The surface this binder covers is a patch of leucines, laid across strands and loops and bordered by acidic side chains. It belongs to an Acidaminobacter cAMP-binding domain, of the kind found in CRP and in the regulatory subunits of cAMP-dependent protein kinases.

Here is the target: MSRSEAVTSPLIQSLLHVLPEAVLTEWLHTGEARYHTFEAEALVYLAGDPCTAVDLVVEGEIAVEKLDEEGRLTRISQFGKGEVFGANLIFSGLKHFPFGVTALKPSKLLRVEPDALIKLTMQDRAVLLSLLKAISIKSFALSQGIDYLTGRSIEDKVLIYLKQNLPKGETRLKLPHSKKALAEYLDVSRTSLSRALREMKASGIIDYDRATITLLKP

And here is our starting minibinder, 65 residues long: SRRYMKKVKEYGEAFAKNPEKHPAAREILRKSFNAAGYDLPEGKSLEEFVEDLKKVLEKVKEALK

Folding the sequences together gives this model.
Amino acid sequence: MSRSEAVTSPLIQSLLHVLPEAVLTEWLHTGEARYHTFEAEALVYLAGDPCTAVDLVVEGEIAVEKLDEEGRLTRISQFGKGEVFGANLIFSGLKHFPFGVTALKPSKLLRVEPDALIKLTMQDRAVLLSLLKAISIKSFALSQGIDYLTGRSIEDKVLIYLKQNLPKGETRLKLPHSKKALAEYLDVSRTSLSRALREMKASGIIDYDRATITLLKP
Amino acid sequence: SRRYMKKVKEYGEAFAKNPEKHPAAREILRKSFNAAGYDLPEGKSLEEFVEDLKKVLEKVKEALK
Repeated sequence: MSRSEAVTSPLIQSLLHVLPEAVLTEWLHTGEARYHTFEAEALVYLAGDPCTAVDLVVEGEIAVEKLDEEGRLTRISQFGKGEVFGANLIFSGLKHFPFGVTALKPSKLLRVEPDALIKLTMQDRAVLLSLLKAISIKSFALSQGIDYLTGRSIEDKVLIYLKQNLPKGETRLKLPHSKKALAEYLDVSRTSLSRALREMKASGIIDYDRATITLLKP
Repeated sequence: SRRYMKKVKEYGEAFAKNPEKHPAAREILRKSFNAAGYDLPEGKSLEEFVEDLKKVLEKVKEALK
């Protein structure tokens, strides 16, 4: 069986990469976007807080954590550099954080007014696709039973990418772009991606060459 | 657990600093502190709740030392 081209070819860059500098500058002047910084362990949102913005993680790591009435703290989801949170609450109409949101390490967020972001997506295809990617990756991971929400590693990101792009019934994916471009798509360093691929190959999870990745453990 | 208590303390401190910013958090906090063994009664005014919360926060701070 021949390899098939990935459905998401060409590469869809993260919102952090595609947001035009001129637009960001204007938003910062108008107040349609604002930066906020947080120290490690700082509270970003309290459970029940209204969700009035889409947050882009510029730097750091953000966790969503549930405090239950039985005295347990449960990690629900996690967001790293280039990832977006709050969009699901805005676009679903829920508009409140069901759980608390904490910075796991020093973090910088760009908080964007939803209407400003929506307007930009109507004018800029790359921005629209990046937002759709941000939501779609999380949805796809849940449908595949991949624990995207806990202990996210470069290995997990690679597995999500493969399952998102492999045609049904196939195990070999032709990469539509370089390993450097893949690293940028996954928001990891080139060096870290190379190490992860070597470890996954050594563990028998994948095989790969310069143009393809094959999933060996379904 | 100790991590749960630290997080509940952080929630309580954020609420006490700016209660009107967190309109849906009061009942979550009351239940969370009660689950941790610290009494925060129902039926109080917001001002009374914040006063009680501050007293509980001092107890939690001491317990976490």

The binder meets the target with two helices and the loop between them. All the structures and binding effects we'll see come from computation rather than measurement. Each variant is compared with the working design, our best so far, which stays in place unless I say otherwise.

## F15M

We begin in the binder's first helix, where Phe15 just grazes the target's Leu46. In terms of predicted binding, F15M is neither a gain nor a loss. Methionine makes no lasting target contact, while the binder's Lys7 and Tyr11 pick up hydrogen bonds to the target backbone and Tyr11 leaves the target's Gly100. Another sizeable hydrophobic residue seems to serve equally well.

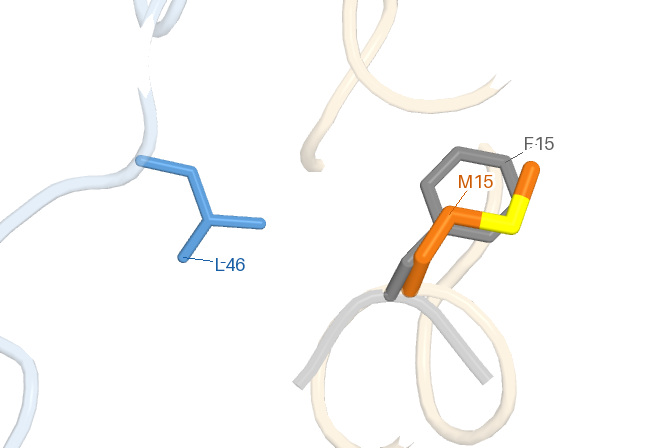
F15M near the target's Leu46, with the old side chain gray, the new one orange and target residues blue. In every panel, a dashed line is a polar contact in that particular model; only those that persist from model to model count as bonds in the text.

## K21L

Lys21, in the binder's loop, brushes the target's Asp49 and Pro50. If K21L is introduced, binding is predicted to weaken. Leucine still skims Asp49, but the binder's neighboring His22 stops packing against it. A positive charge may suit this acidic edge better.

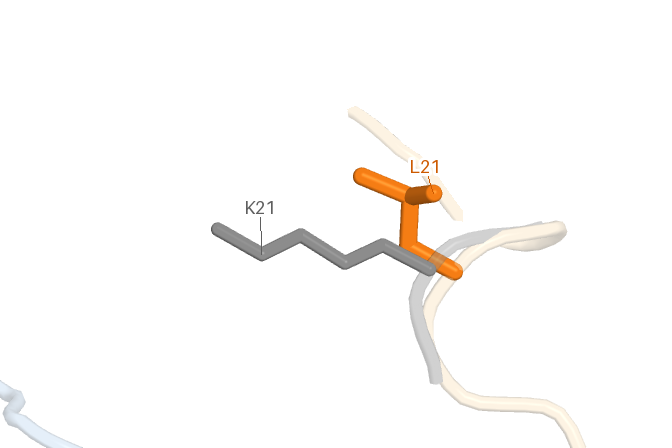
K21L, with no target residue near enough to draw.

## F15N

Back to the binder's Phe15 and its light touch on the target's Leu46. For this binder, F15N is expected to hinder binding. The model cannot place the variant reliably. Since methionine is tolerated, I suspect hydrophobic bulk here supports the binder's own fold.

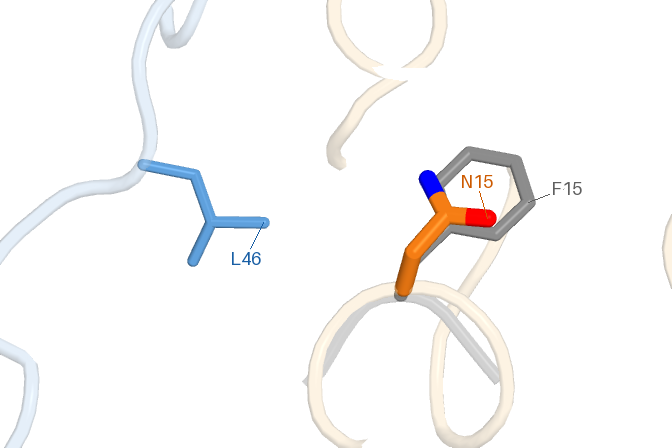
F15N and the target's Leu46.

## K31E

In the binder's second helix, Lys31 lies against the target's Glu69 in a salt bridge. When K31E is introduced, predicted binding is weakened. No dependable binding geometry emerges, plausibly because an attraction has become a repulsion.

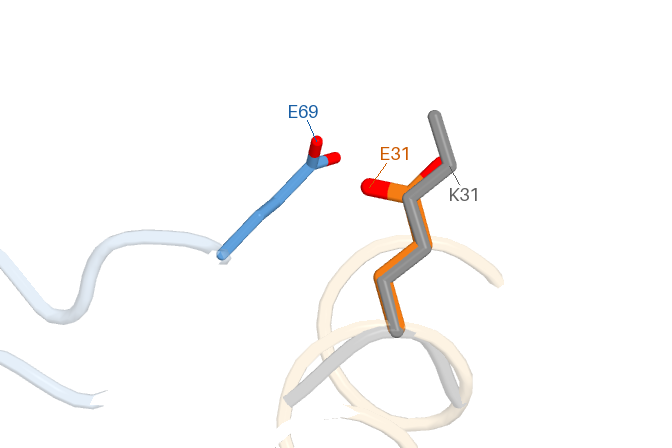
K31E laid onto the earlier design's pose, beside the target's Glu69.

## A24F

The binder's loop residue Ala24 rests on the target's Gly48. For the A24F variant, we'd expect binding on par with the working design's. The ring keeps Gly48 and reaches the target's His96, so there is room for it, but the added contact apparently earns nothing.

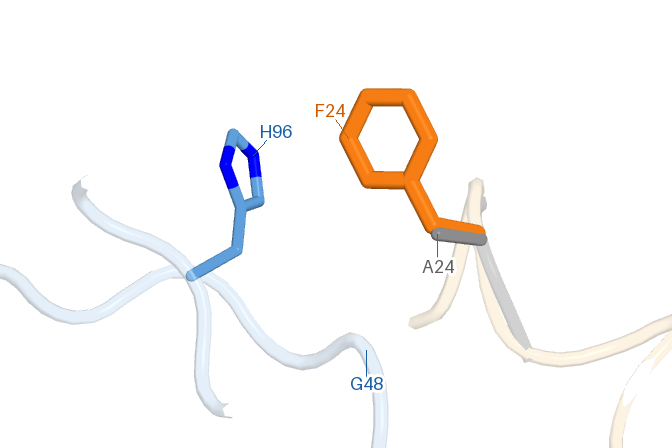
A24F with the target's Gly48 and His96, the old binder laid onto the new pose.

## K31L

Now K31L, which puts an uncharged residue where the binder's lysine pairs with the target's Glu69. Per the model, binding moves downward. The pose is again uncertain. Leucine brings no repulsion, so losing the positive charge seems to be costly in itself.

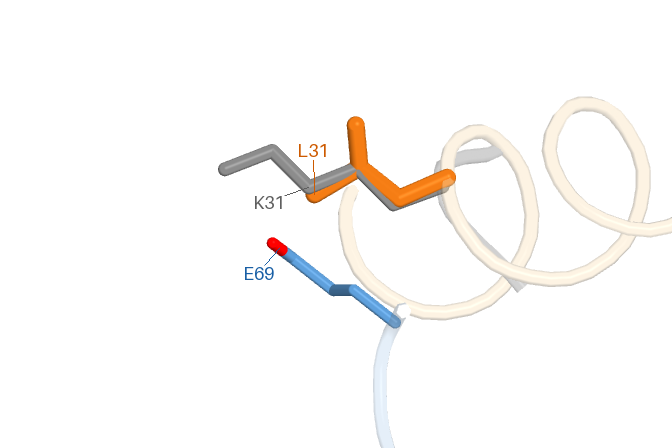
K31L laid onto the earlier design's pose, near the target's Glu69.

## E10Q

Glu10, in the binder's first helix, makes only glancing contact with the target's Glu41 and Leu43. In terms of predicted binding, E10Q is an improvement. Glutamine hydrogen-bonds to the backbone of Glu41. The amide can donate a hydrogen bond where the carboxylate cannot, and it probably eases repulsion too. This becomes our working design.

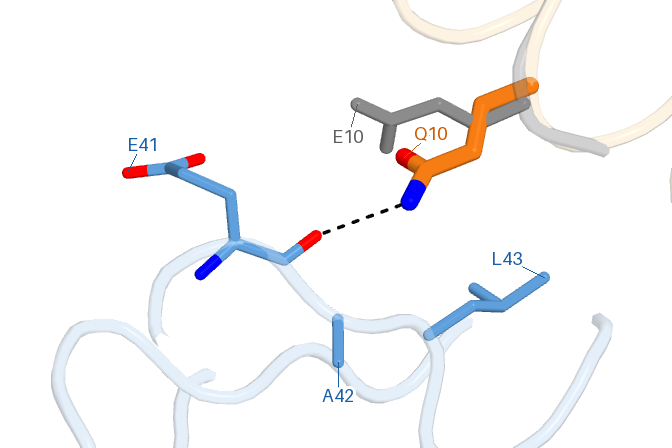
E10Q with the target's Glu41, Ala42 and Leu43.

## K7L

The binder's Lys7 forms a salt bridge with the target's Glu65, hydrogen-bonds to Thr102 and lies across Leu67 and Leu73. With K7L, the prediction is that binding will weaken. Leucine touches both leucines and Thr102, but the polar bonds are gone, and the binder's Tyr11 shifts its contacts. Lysine likely fits because its hydrocarbon stem and charged tip each find partners.

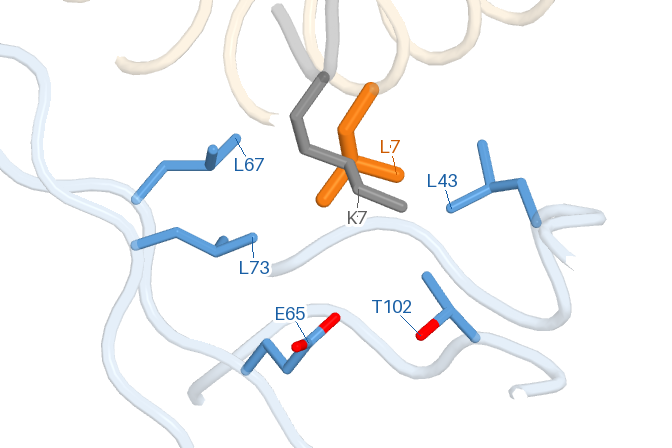
K7L among the target's Leu43, Glu65, Leu67, Leu73 and Thr102.

## Y4R

Early in the binder's first helix, Tyr4 covers the target's Leu67, Gly71, Arg72 and Leu73, and hydrogen-bonds to the backbone of Asp68. Y4R hinders predicted binding severely. The model finds no convincing placement. A flexible, charged side chain is probably a poor substitute for a flat ring, especially beside Arg72.

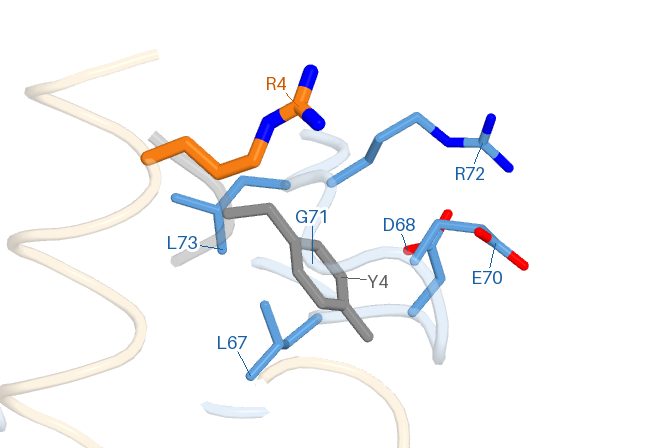
Y4R with the target's Leu67, Asp68 and Glu70 through Leu73.

## Y4E

Y4E puts the opposite charge in place of that ring, which spans the target's Leu67 and Gly71 through Leu73. When it is introduced, modelled binding is weakened. Glutamate holds Arg72 and Leu73, hydrogen-bonding to the latter's backbone, but gives up Leu67, Asp68 and Gly71. The binder's Lys7 loses the target's Glu65 and Leu67, and new polar contacts elsewhere evidently don't compensate.

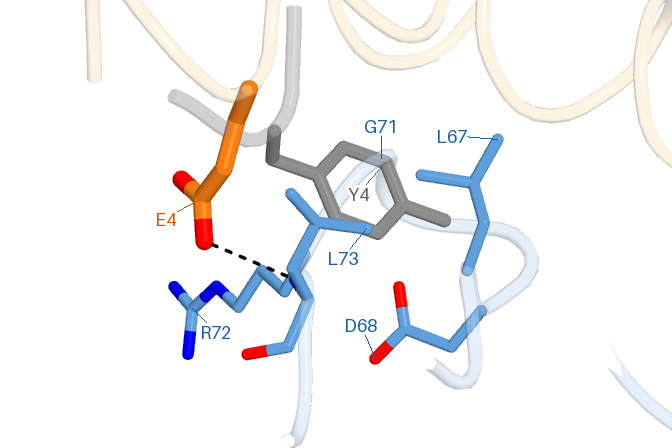
Y4E with the target's Leu67, Asp68, Gly71, Arg72 and Leu73.

## A24G

We return to the binder's Ala24, against the target's Gly48. For the A24G variant, we'd expect stronger binding than the working design's. Glycine only brushes the target's Ala47 and Gly48, so contacts don't explain the gain. Phenylalanine is tolerated here, which argues against crowding; perhaps the loop benefits from backbone freedom. We carry A24G forward.

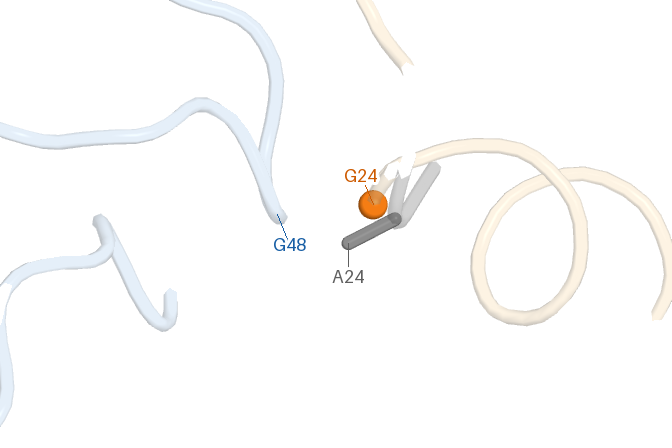
A24G beside the target's Gly48.

## Y4T, Y11L and A35H

Here Y4T, Y11L and A35H come together. The binder's Tyr4 covers the target's Leu67 and Gly71 through Leu73. Tyr11 lies over the target's Leu43, Leu46, Leu67 and Gly100, hydrogen-bonding to the Gly100 backbone, and Ala35 meets Glu69. Per the model, binding moves sharply downward.

Thr4 scarcely reaches the target, Leu11 keeps only Leu43 and Leu46, and His35 moves to the target's Glu70. The binder's Arg3 and Lys7 also lose leucine contacts. Removing both rings is a likely cause, though we can't apportion the loss.

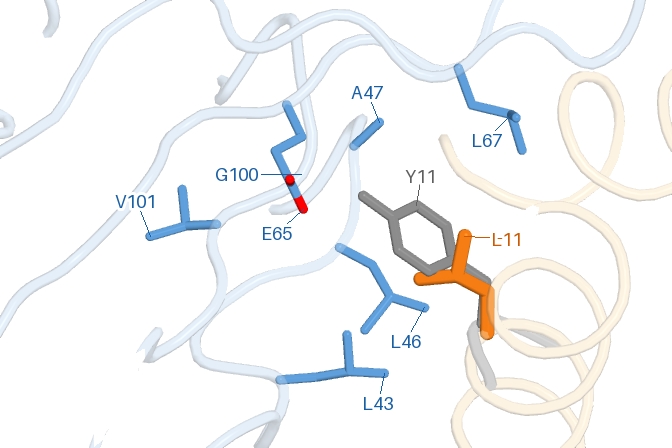
Y11L with the target's Leu43, Leu46, Ala47, Glu65, Leu67, Gly100 and Val101.

## R3F, Q10E and S32D

Next come R3F, Q10E and S32D. The binder's Arg3 pairs with the target's Glu65 and touches Leu73, Gln10 engages Glu41 and Leu43, and Ser32 sits against Leu67. In terms of predicted binding, this is a large step backward.

Phe3 keeps Leu73 without the salt bridge, Glu10 loses the hydrogen bond, and Asp32 hardly meets Leu67. The binder's Tyr4 also loses much of its hold. Each mutation makes the binder more negative against an acidic surface, which may be the shared problem.

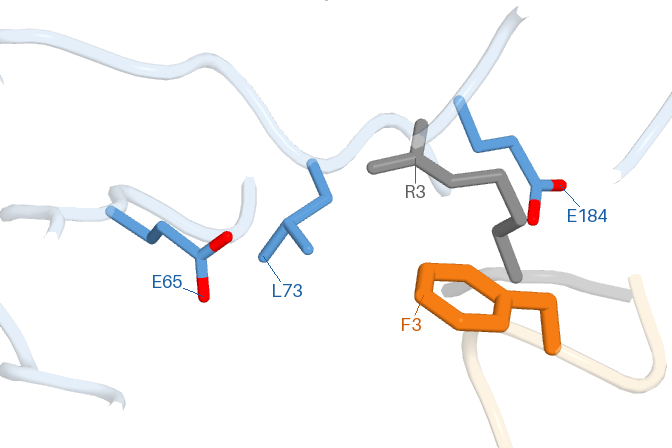
R3F with the target's Glu65, Leu73 and Glu184.

## Y4F

Y4F removes just the hydroxyl from the binder's Tyr4, which hydrogen-bonds to the target's Asp68 backbone. If we introduce it, binding should stay about the same, the model predicts. The ring still covers the target's Leu67 and Gly71 through Leu73, although the hydrogen bond goes and the binder's Arg3 lets go of Glu65 and Leu73. The ring appears to matter more than the hydroxyl.

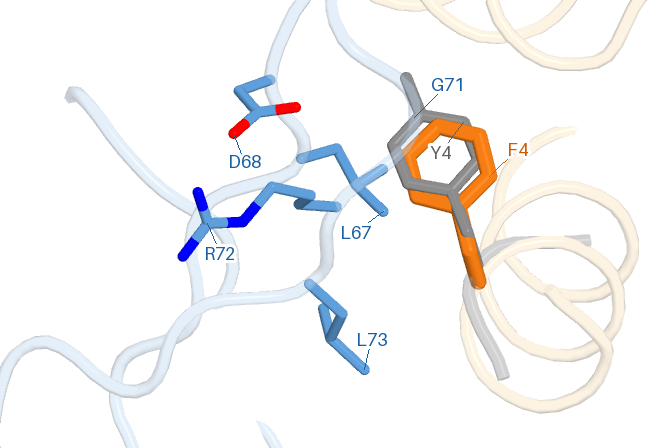
Y4F with the target's Leu67, Asp68, Gly71, Arg72 and Leu73.

## S32A, F33M and A35V

In the binder's second helix, we have S32A, F33M and A35V. Ser32 touches the target's Leu67, Phe33 has no consistent target partner, and Ala35 meets Glu69. For this binder, the combination is predicted to help binding.

Ala32 only grazes Leu67, Met33 stays clear of the target, and Val35 keeps Glu69. The binder's Arg3 and Tyr4 lose the target's Leu73, and Tyr11 no longer packs against Gly100. Contacts don't account for the gain, and no single mutation can take the credit. All three enter the working design.

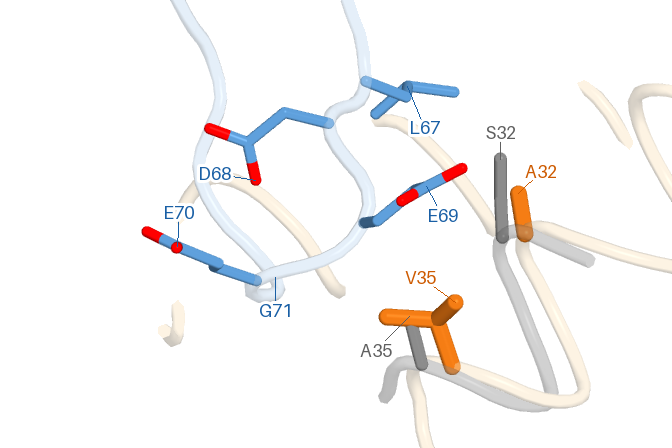
A35V and S32A with the target's Leu67 through Gly71.

## V35E

The binder's Val35 now leans on the target's Glu69. When V35E is introduced, computed binding is weakened. Glutamate keeps the contact, but presumably pays for setting one negative charge against another.

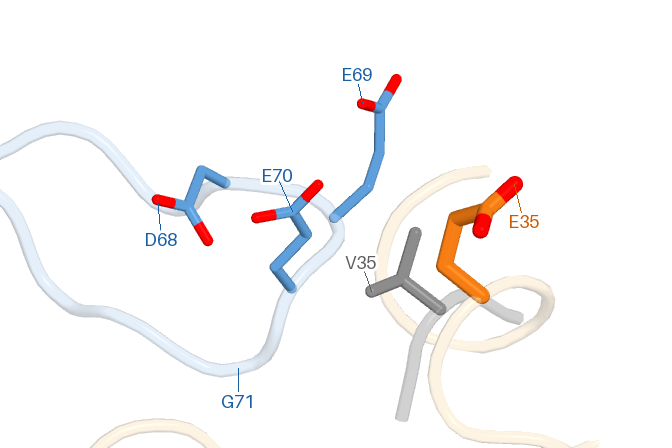
V35E with the target's Asp68 through Gly71.

## Y4F on the current background

The binder's Tyr4 now covers the target's Leu67, Gly71 and Arg72, still bonded to the Asp68 backbone. For this Y4F variant, we'd expect binding to match the working design's. Phenylalanine preserves the packing without the hydrogen bond, again suggesting that the hydroxyl is dispensable.

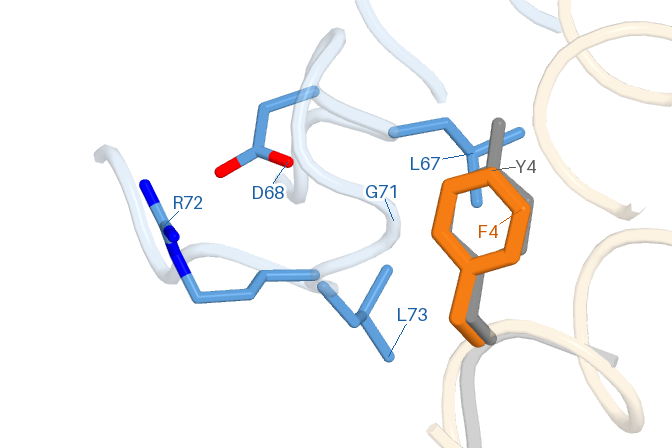
Y4F on this background, with the target's Leu67, Asp68, Gly71, Arg72 and Leu73.

## Y4V

Y4V puts a small hydrophobic residue where the binder's ring meets the target's Leu67, Gly71 and Arg72. Per the model, binding moves steeply downward. Valine reaches only Gly71, and the binder's Lys7 loses Leu67, though Val35 picks up the target's Glu70. Hydrophobicity alone seems insufficient without the ring's breadth.

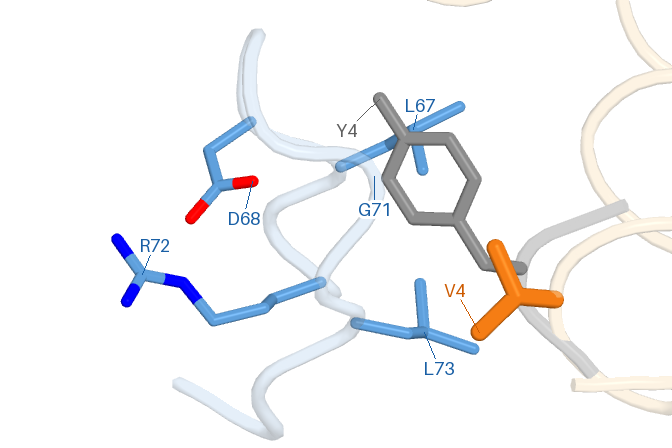
Y4V with the target's Leu67, Asp68, Gly71, Arg72 and Leu73.

## What this target wants

Our best design carries E10Q, A24G, S32A, F33M and A35V. It is predicted to bind far better than the start, with a confidently modelled interface.

Here is its sequence: SRRYMKKVKQYGEAFAKNPEKHPGAREILRKAMNVAGYDLPEGKSLEEFVEDLKKVLEKVKEALK

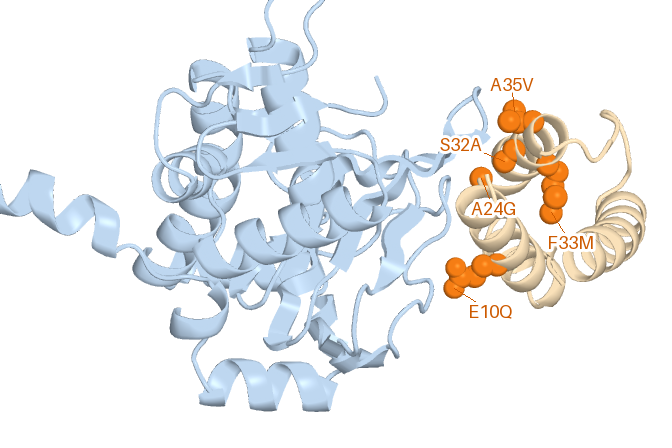
The final complex, target pale blue and binder pale orange, with side chains that differ from the start as orange spheres.

The predictions favor a first helix that covers the target's Leu67 and its neighbors. The binder needs an aromatic ring at position 4, tyrosine or phenylalanine, and lysine at 7 to reach the target's Glu65 and Thr102. Tyr11 spans the target's Leu43, Leu46 and Leu67 and looks worth keeping, though it is never mutated alone. Glutamine at 10 supplies a backbone hydrogen bond.

Beyond that core, the model prefers a large hydrophobic residue at binder position 15, glycine at 24, lysine over leucine at 21, and Ala32, Met33 and Val35 as a set. Lysine at 31 beats both replacements, although its salt bridge is absent from the final model. What the predictions discourage is shrinking or charging position 4, stripping away those lysines, and putting acids at 10, 31 or 35, facing the target's own glutamates.